Designing a minibinder against TonB

The target is TonB from Pseudoalteromonas, possibly just one domain of it. TonB proteins relay energy to transporters in the bacterial outer membrane. The site spans helices, strands and loops, and mixes hydrophobic side chains with several lysines.

The target sequence is: MRTISTVIAIWALVGCSSSNNVEHDNNVIDLTNSNIPTEQYWQVSRSMIPIYPFKAAKKGVSGCVEFELVISSEGRVSEFQIIKSVPNEVFDLAARKALRKYEWKPASNNQSRHSIRTTFKLDFSVEPFKPVLECI

The starting design, a minibinder of 82 residues, is: MEEEIIELLLEKAKELVDEDEYELEILNTEEEYDEDEDAVIIGLAVKVKAKDGKEVAYYNLNYIDTGDDPYIYLTLMKFKFN

Here is the predicted structure of the unmutated complex.
Amino acid sequence: MRTISTVIAIWALVGCSSSNNVEHDNNVIDLTNSNIPTEQYWQVSRSMIPIYPFKAAKKGVSGCVEFELVISSEGRVSEFQIIKSVPNEVFDLAARKALRKYEWKPASNNQSRHSIRTTFKLDFSVEPFKPVLECI
Amino acid sequence: MEEEIIELLLEKAKELVDEDEYELEILNTEEEYDEDEDAVIIGLAVKVKAKDGKEVAYYNLNYIDTGDDPYIYLTLMKFKFN
């Protein structure tokens, strides 16, 4: 019987400090805890009107969706999450679909194209156009 | 088939306006499925703007197909962002 010796090369794990900073928002200016409006950095250059959810339209339901989002250096939304939804979940899908189509241009004070974290709200109103207090 | 329905919705929207006095702009189209109703819903959002710039209105037209007698639903809406 011939014994075949299998040499298993064990790759030593290199103990260099690993930093995953390449894939994340290294230079994102966070406006969410300030009084600085989004428009000082980025201005909407293309808006998108959501398709009104049919059941909400039929029942005369108005509301809003508010996002926390990142506007990238390219003037596109790179990250978002819903932080307010009124009524809960009713407009979420319509708002997300519209948000993905928004485009932004740098404001005069942001020609270097700094990325920002900010809030963004979409209001949905249908007849009889009654105010929604939670959306004001 | 979706494109044919969008054309139908657009023709319906054109019935709402006098194109000598108003401009109609297609803003969005989407398809949704309503699991509760087992219905395909195709939506068209349009902006209607008076050529004198004084009036703007937004309409949502939905084509609702429940597998029987499809219909169009028209909604006057307002939209705002900030």

Every structure and every shift in binding described here comes from computation, not experiment. Each round edits the running best, initially the starting design.

Round 1 makes the edits N62K and N82Q. Binder N62 lies against target F54, and N82 shares a backbone hydrogen bond with target K121. The pair is computed to be unfavorable and is dropped. The variant cannot be placed reliably on the target, so contacts offer no explanation.

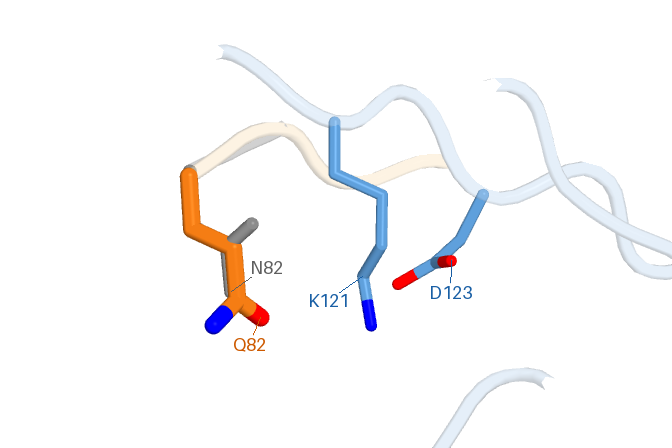
N82Q beside target K121 and D123, with the old side chain gray, the new one orange and target residues blue. Here and below, any dashes link polar atoms that lie close in one sampled model; the text follows the consensus of the predictions, so the two can differ.

Round 2 tries L44I, at a strand position that only grazes target I51. The edit is computed to be favorable and joins the running best. Isoleucine grazes I51 just as lightly. Elsewhere, the backbone of binder E31 gains a hydrogen bond to target K97, while the binder's tail loses some packing. These mixed changes do not clearly explain the gain.

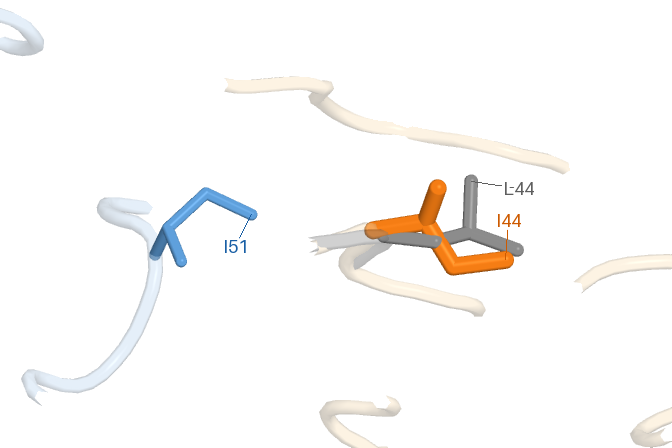
L44I beside target I51.

Round 3 pairs L27E with F81Y. Binder L27 rests on target I49, and F81 now touches target S47. This combination is computed to be favorable, and both edits carry forward. E27 still meets I49, while Y81 reaches target V44, S47, Y102 and F120. Binder K47 and M77 also pick up I49, and F79 regains target L122. Fuller packing may be the reason, though neither edit can be credited alone.

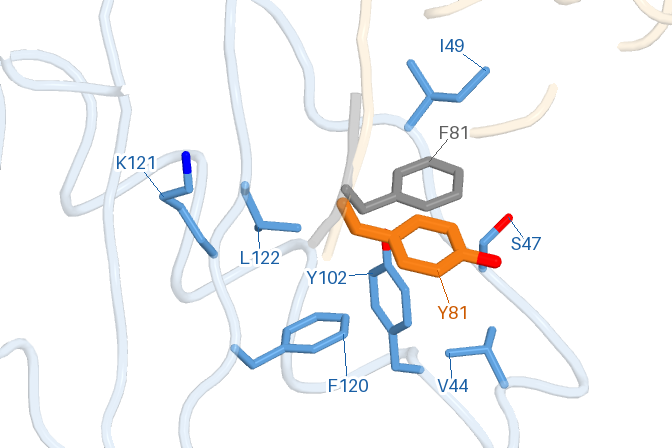
F81Y among target V44, S47, Y102, F120 and their neighbors.

Round 4 makes D36E, lengthening a loop residue that forms a salt bridge with target K55. The computed effect is neutral, so D36 stays. Glutamate makes the same bridge, suggesting that either acid has enough reach.

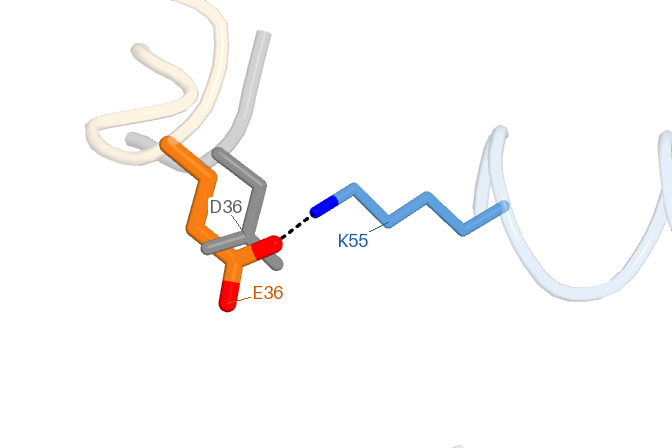
D36E beside target K55.

Round 5 combines E30Q and E37K. Binder E30 touches target I51 and forms salt bridges with K97 and K101, whereas E37 has no lasting contact. Computed to be unfavorable, the pair is set aside. Q30 keeps I51 but loses both bridges, and K37 sits near the like charge of target K58. Lost attraction and added repulsion could both contribute.

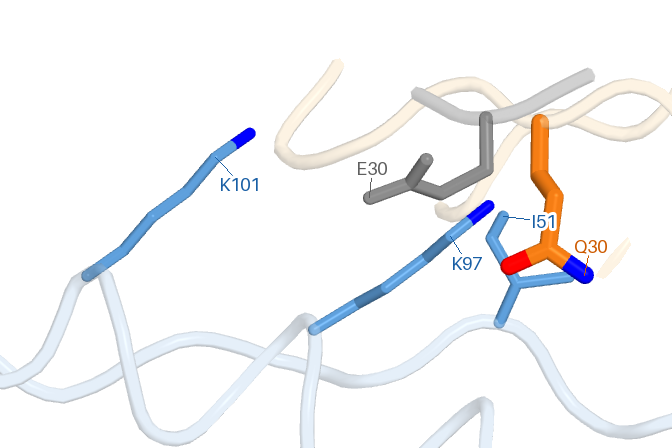
E30Q with target I51, K97 and K101.

Round 6 brings D34Y and L76H. Binder D34 pairs its charge with target K55, and L76 leans on target F129. The result is computed to be strongly unfavorable, and neither edit is kept. The binder docks differently: Y34 meets target M48 and I51 and hydrogen-bonds to the I49 backbone, while H76 pairs backbones with target D123. Losing a salt bridge may encourage the move, but the edits cannot be separated.

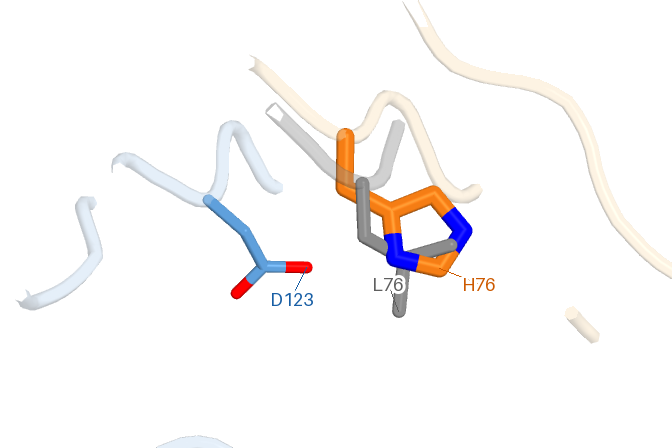
L76H near target D123, with the old binder overlaid on the variant's pose.

Round 7 introduces D36P, Y73R and L76H. Binder D36 bridges to target K55, Y73 covers target F54, A57 and K58, and L76 touches target F129. Together they are computed to be highly unfavorable and are discarded. No dependable complex emerges, so any reason is tentative, but removing an acid and adding arginine near lysines may hurt.

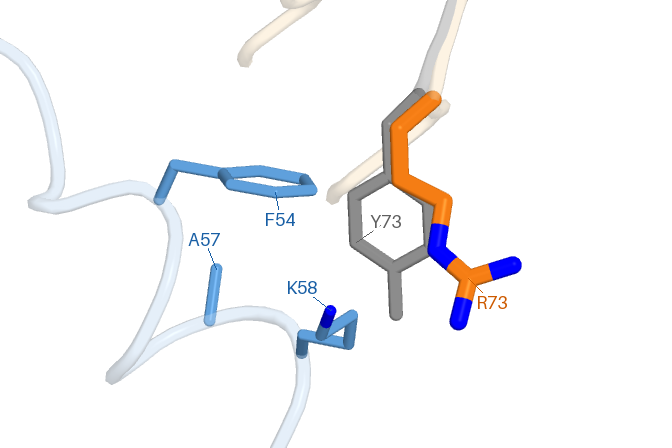
Y73R with target F54, A57 and K58, the variant overlaid on the earlier design's pose.

Round 8 tests F79M alone. Binder F79 nestles against target M48, I49, P50 and L122. The swap is computed to be unfavorable, so phenylalanine remains. Methionine retains only P50 of these and adds target F124. A broad ring probably covers this patch better than a flexible chain.

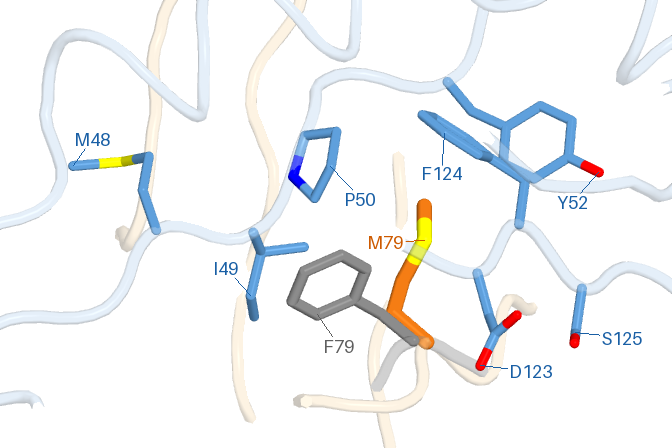
F79M among target M48, I49, P50, F124 and nearby residues.

Round 9 makes Y81H, where the tyrosine contacts target V44, S47, Y102 and F120. Predicted binding is essentially unchanged, and Y81 stays. Histidine keeps all but S47 and hydrogen-bonds to Y102, so a smaller polar ring seems to serve. The hydrogen bond from binder N28 to target K101 disappears without evident net cost.

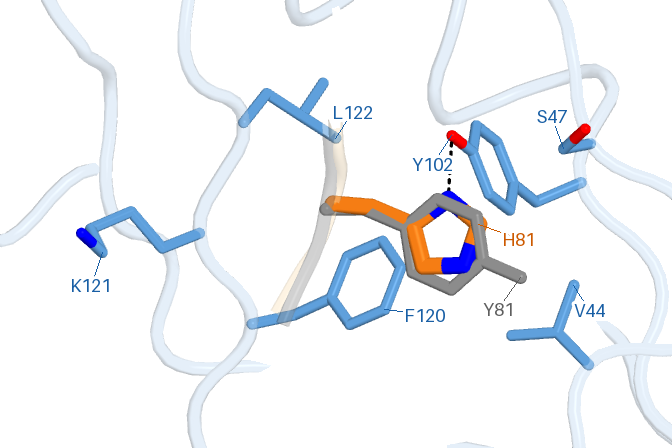
Y81H with target V44, S47, Y102 and F120.

Round 10 groups N62R, M77S and N82Q. Binder N62 touches target F54, M77 touches target I49 and Y52, and N82 pairs with the backbone of target K121. The set is computed to be unfavorable by a wide margin and is dropped. R62 keeps F54 and bonds to the Y52 backbone, S77 keeps only Y52, and Q82 adds packing on K121. Binder E37 gains a salt bridge to target K58, but those from binder E30 to target K101 and binder D34 to target K55 vanish. Those losses may outweigh the gains, though no single edit can be blamed.

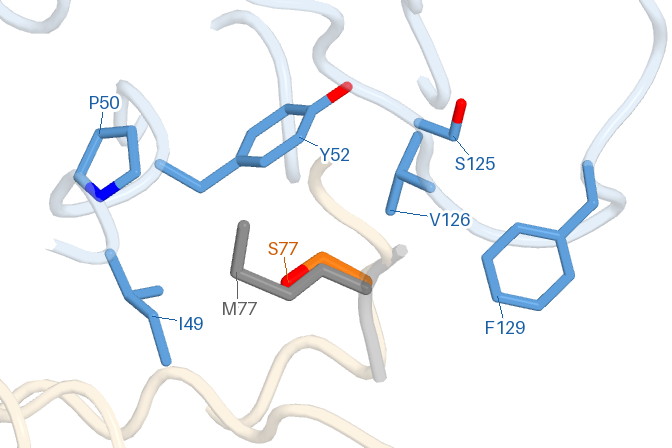
M77S with target I49, Y52 and surrounding loop residues.

Round 11 tries N28Y. Binder N28 fits against target M48 and I51 and hydrogen-bonds to K101 and the I49 backbone. This single edit is computed to be strongly unfavorable, so N28 stays. Tyrosine finds no stable contact, the binder shifts, and neighboring E27 and E30 lose contacts too. The ring is probably too bulky to replace a small amide bonded to the target backbone.

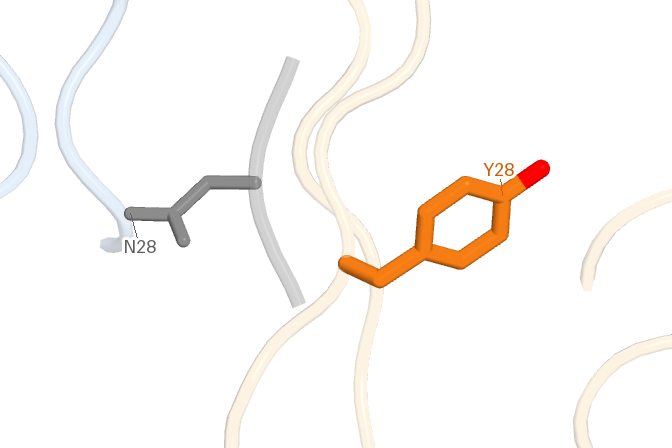
N28Y, with the old binder overlaid on the variant's pose.

Round 12 joins E27F with G43M. Binder E27 lies on target I49, and G43 only brushes target I51. The computed effect is very unfavorable, and the running best stands. Both new side chains press against those same partners, but the binder moves, and its N28 and E30 lose their links to target K101. Added bulk may push it out of position.

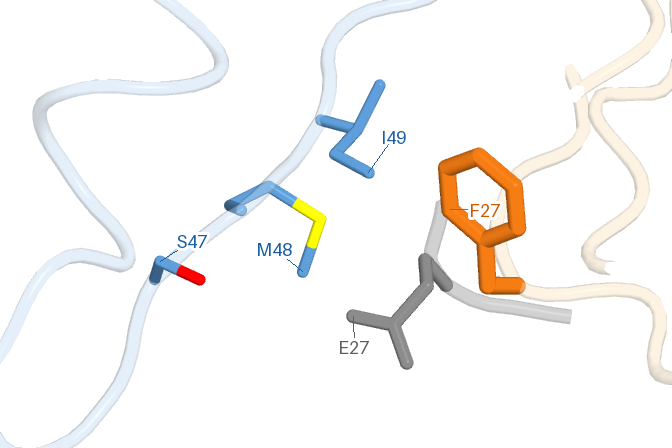
E27F beside target S47, M48 and I49.

Round 13 applies E30T, I64K and Y81W. Binder E30 bridges to target K97 and K101, I64 touches target F54, and Y81 occupies the patch around target Y102. These edits are computed to be severely unfavorable and are left behind. With no trustworthy placement, the cause is unresolved: lost acidity, a charge beside F54 and a larger ring are all candidates.

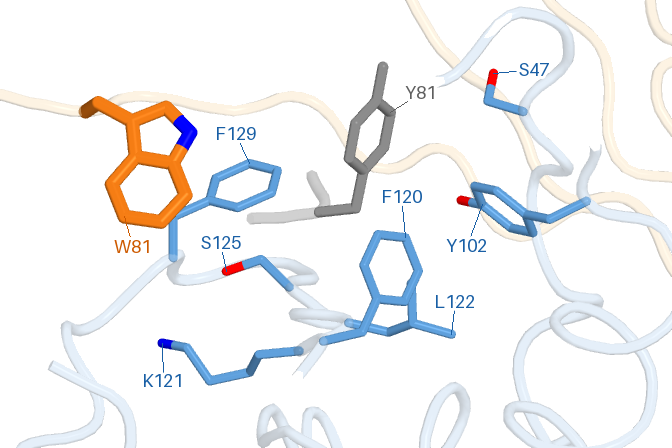
Y81W near target S47, Y102 and F120, the variant overlaid on the earlier design's pose.

Round 14 makes L76K, replacing the leucine that rests on target F129. The edit is computed to be favorable and enters the running best. Lysine only skims target S125, V126, E127 and F129. Attraction to E127 is conceivable, but no salt bridge appears, and the contacts leave the gain unexplained.

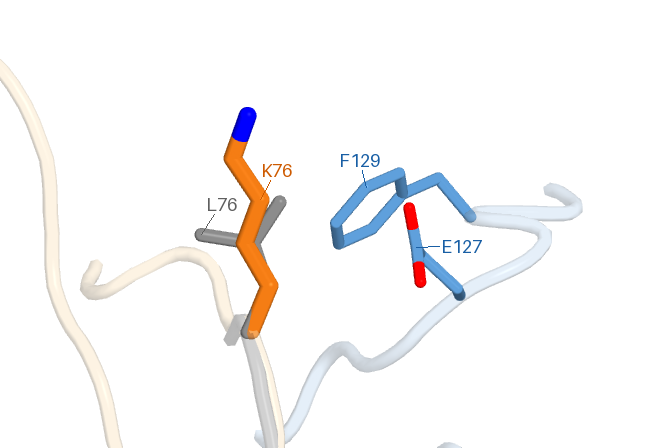
L76K with target E127 and F129.

Round 15 combines V40Y, Y73E and M77Q. Binder V40 has no persistent contact, Y73 covers target F54, A57 and K58, and M77 touches target I49 and Y52. The trio is computed to be favorable and carries forward. Y40 likewise finds no partner, Q77 keeps only Y52, and E73 keeps all three partners while adding a hydrogen bond to the K58 backbone. Binder N62 also bonds to the Y52 backbone, and binder E37 gains contact with F54 as Y71 loses it. An acid plausibly suits this lysine-bearing helix, but its contribution is not isolated.

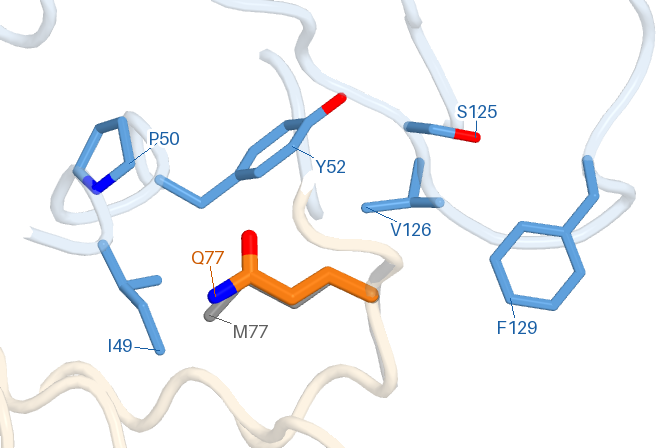
M77Q with target I49, Y52 and nearby loop residues.

Round 16 tests N82Y. Binder N82 touches target K121 and pairs with its backbone. The edit is computed to be neutral and is not retained. Tyrosine keeps both interactions and adds packing and a hydrogen bond with target D123, but binder K80 stops packing there. The gain and loss may cancel.

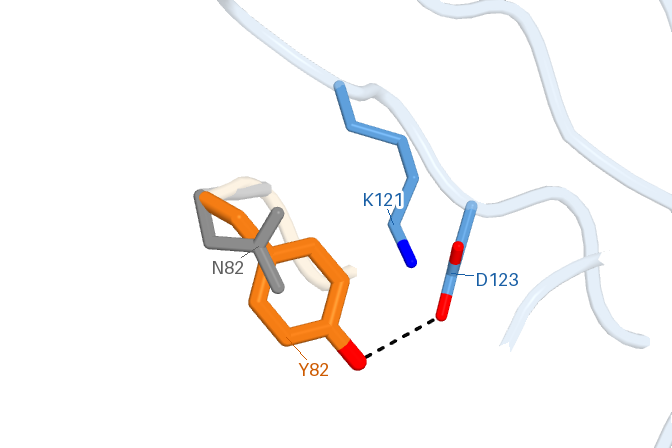
N82Y beside target K121 and D123.

The overall best is the round 15 design, carrying L27E, V40Y, L44I, Y73E, L76K, M77Q and F81Y. Its predicted binding is far more favorable than that of the start.

Its sequence is: MEEEIIELLLEKAKELVDEDEYELEIENTEEEYDEDEDAYIIGIAVKVKAKDGKEVAYYNLNYIDTGDDPYIELTKQKFKYN

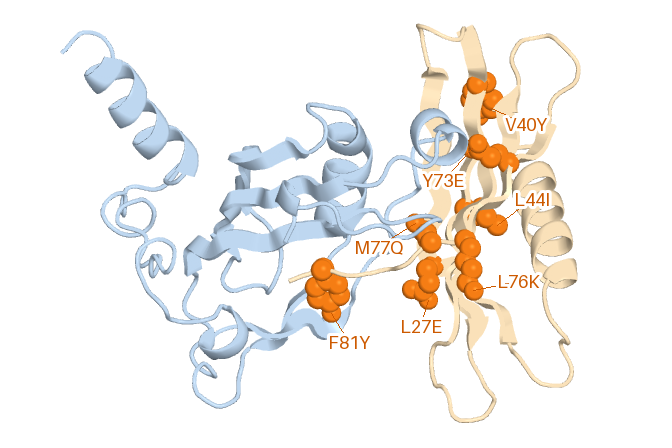
The whole final complex, with the target pale blue, the binder pale orange and side chains that differ from the start as orange spheres.

Against this target, the predictions favor an acidic face toward the lysines: binder E30 by target K97 and K101, D34 and D36 by target K55, and perhaps E73 by target K58. They favor a small hydrogen-bonding side chain at binder position 28, where asparagine meets the target I49 backbone. Binder N60 and N62 similarly meet the target Y52 backbone, while hydrophobic I41 and I64 rest on target F54.

In the tail, binder residues 78, 80 and 82 pair backbones with target S125, D123 and K121. Between them, the predictions prefer phenylalanine to methionine at 79 and accept tyrosine or histidine at 81. Binder positions 27, 76 and 77 need not be hydrophobic. The predictions argue against a bulky ring at 28 and, less surely because those edits came in groups, against enlarging 27 and 43 together, removing the bridging acids, or adding positive charge near target F54 and K58.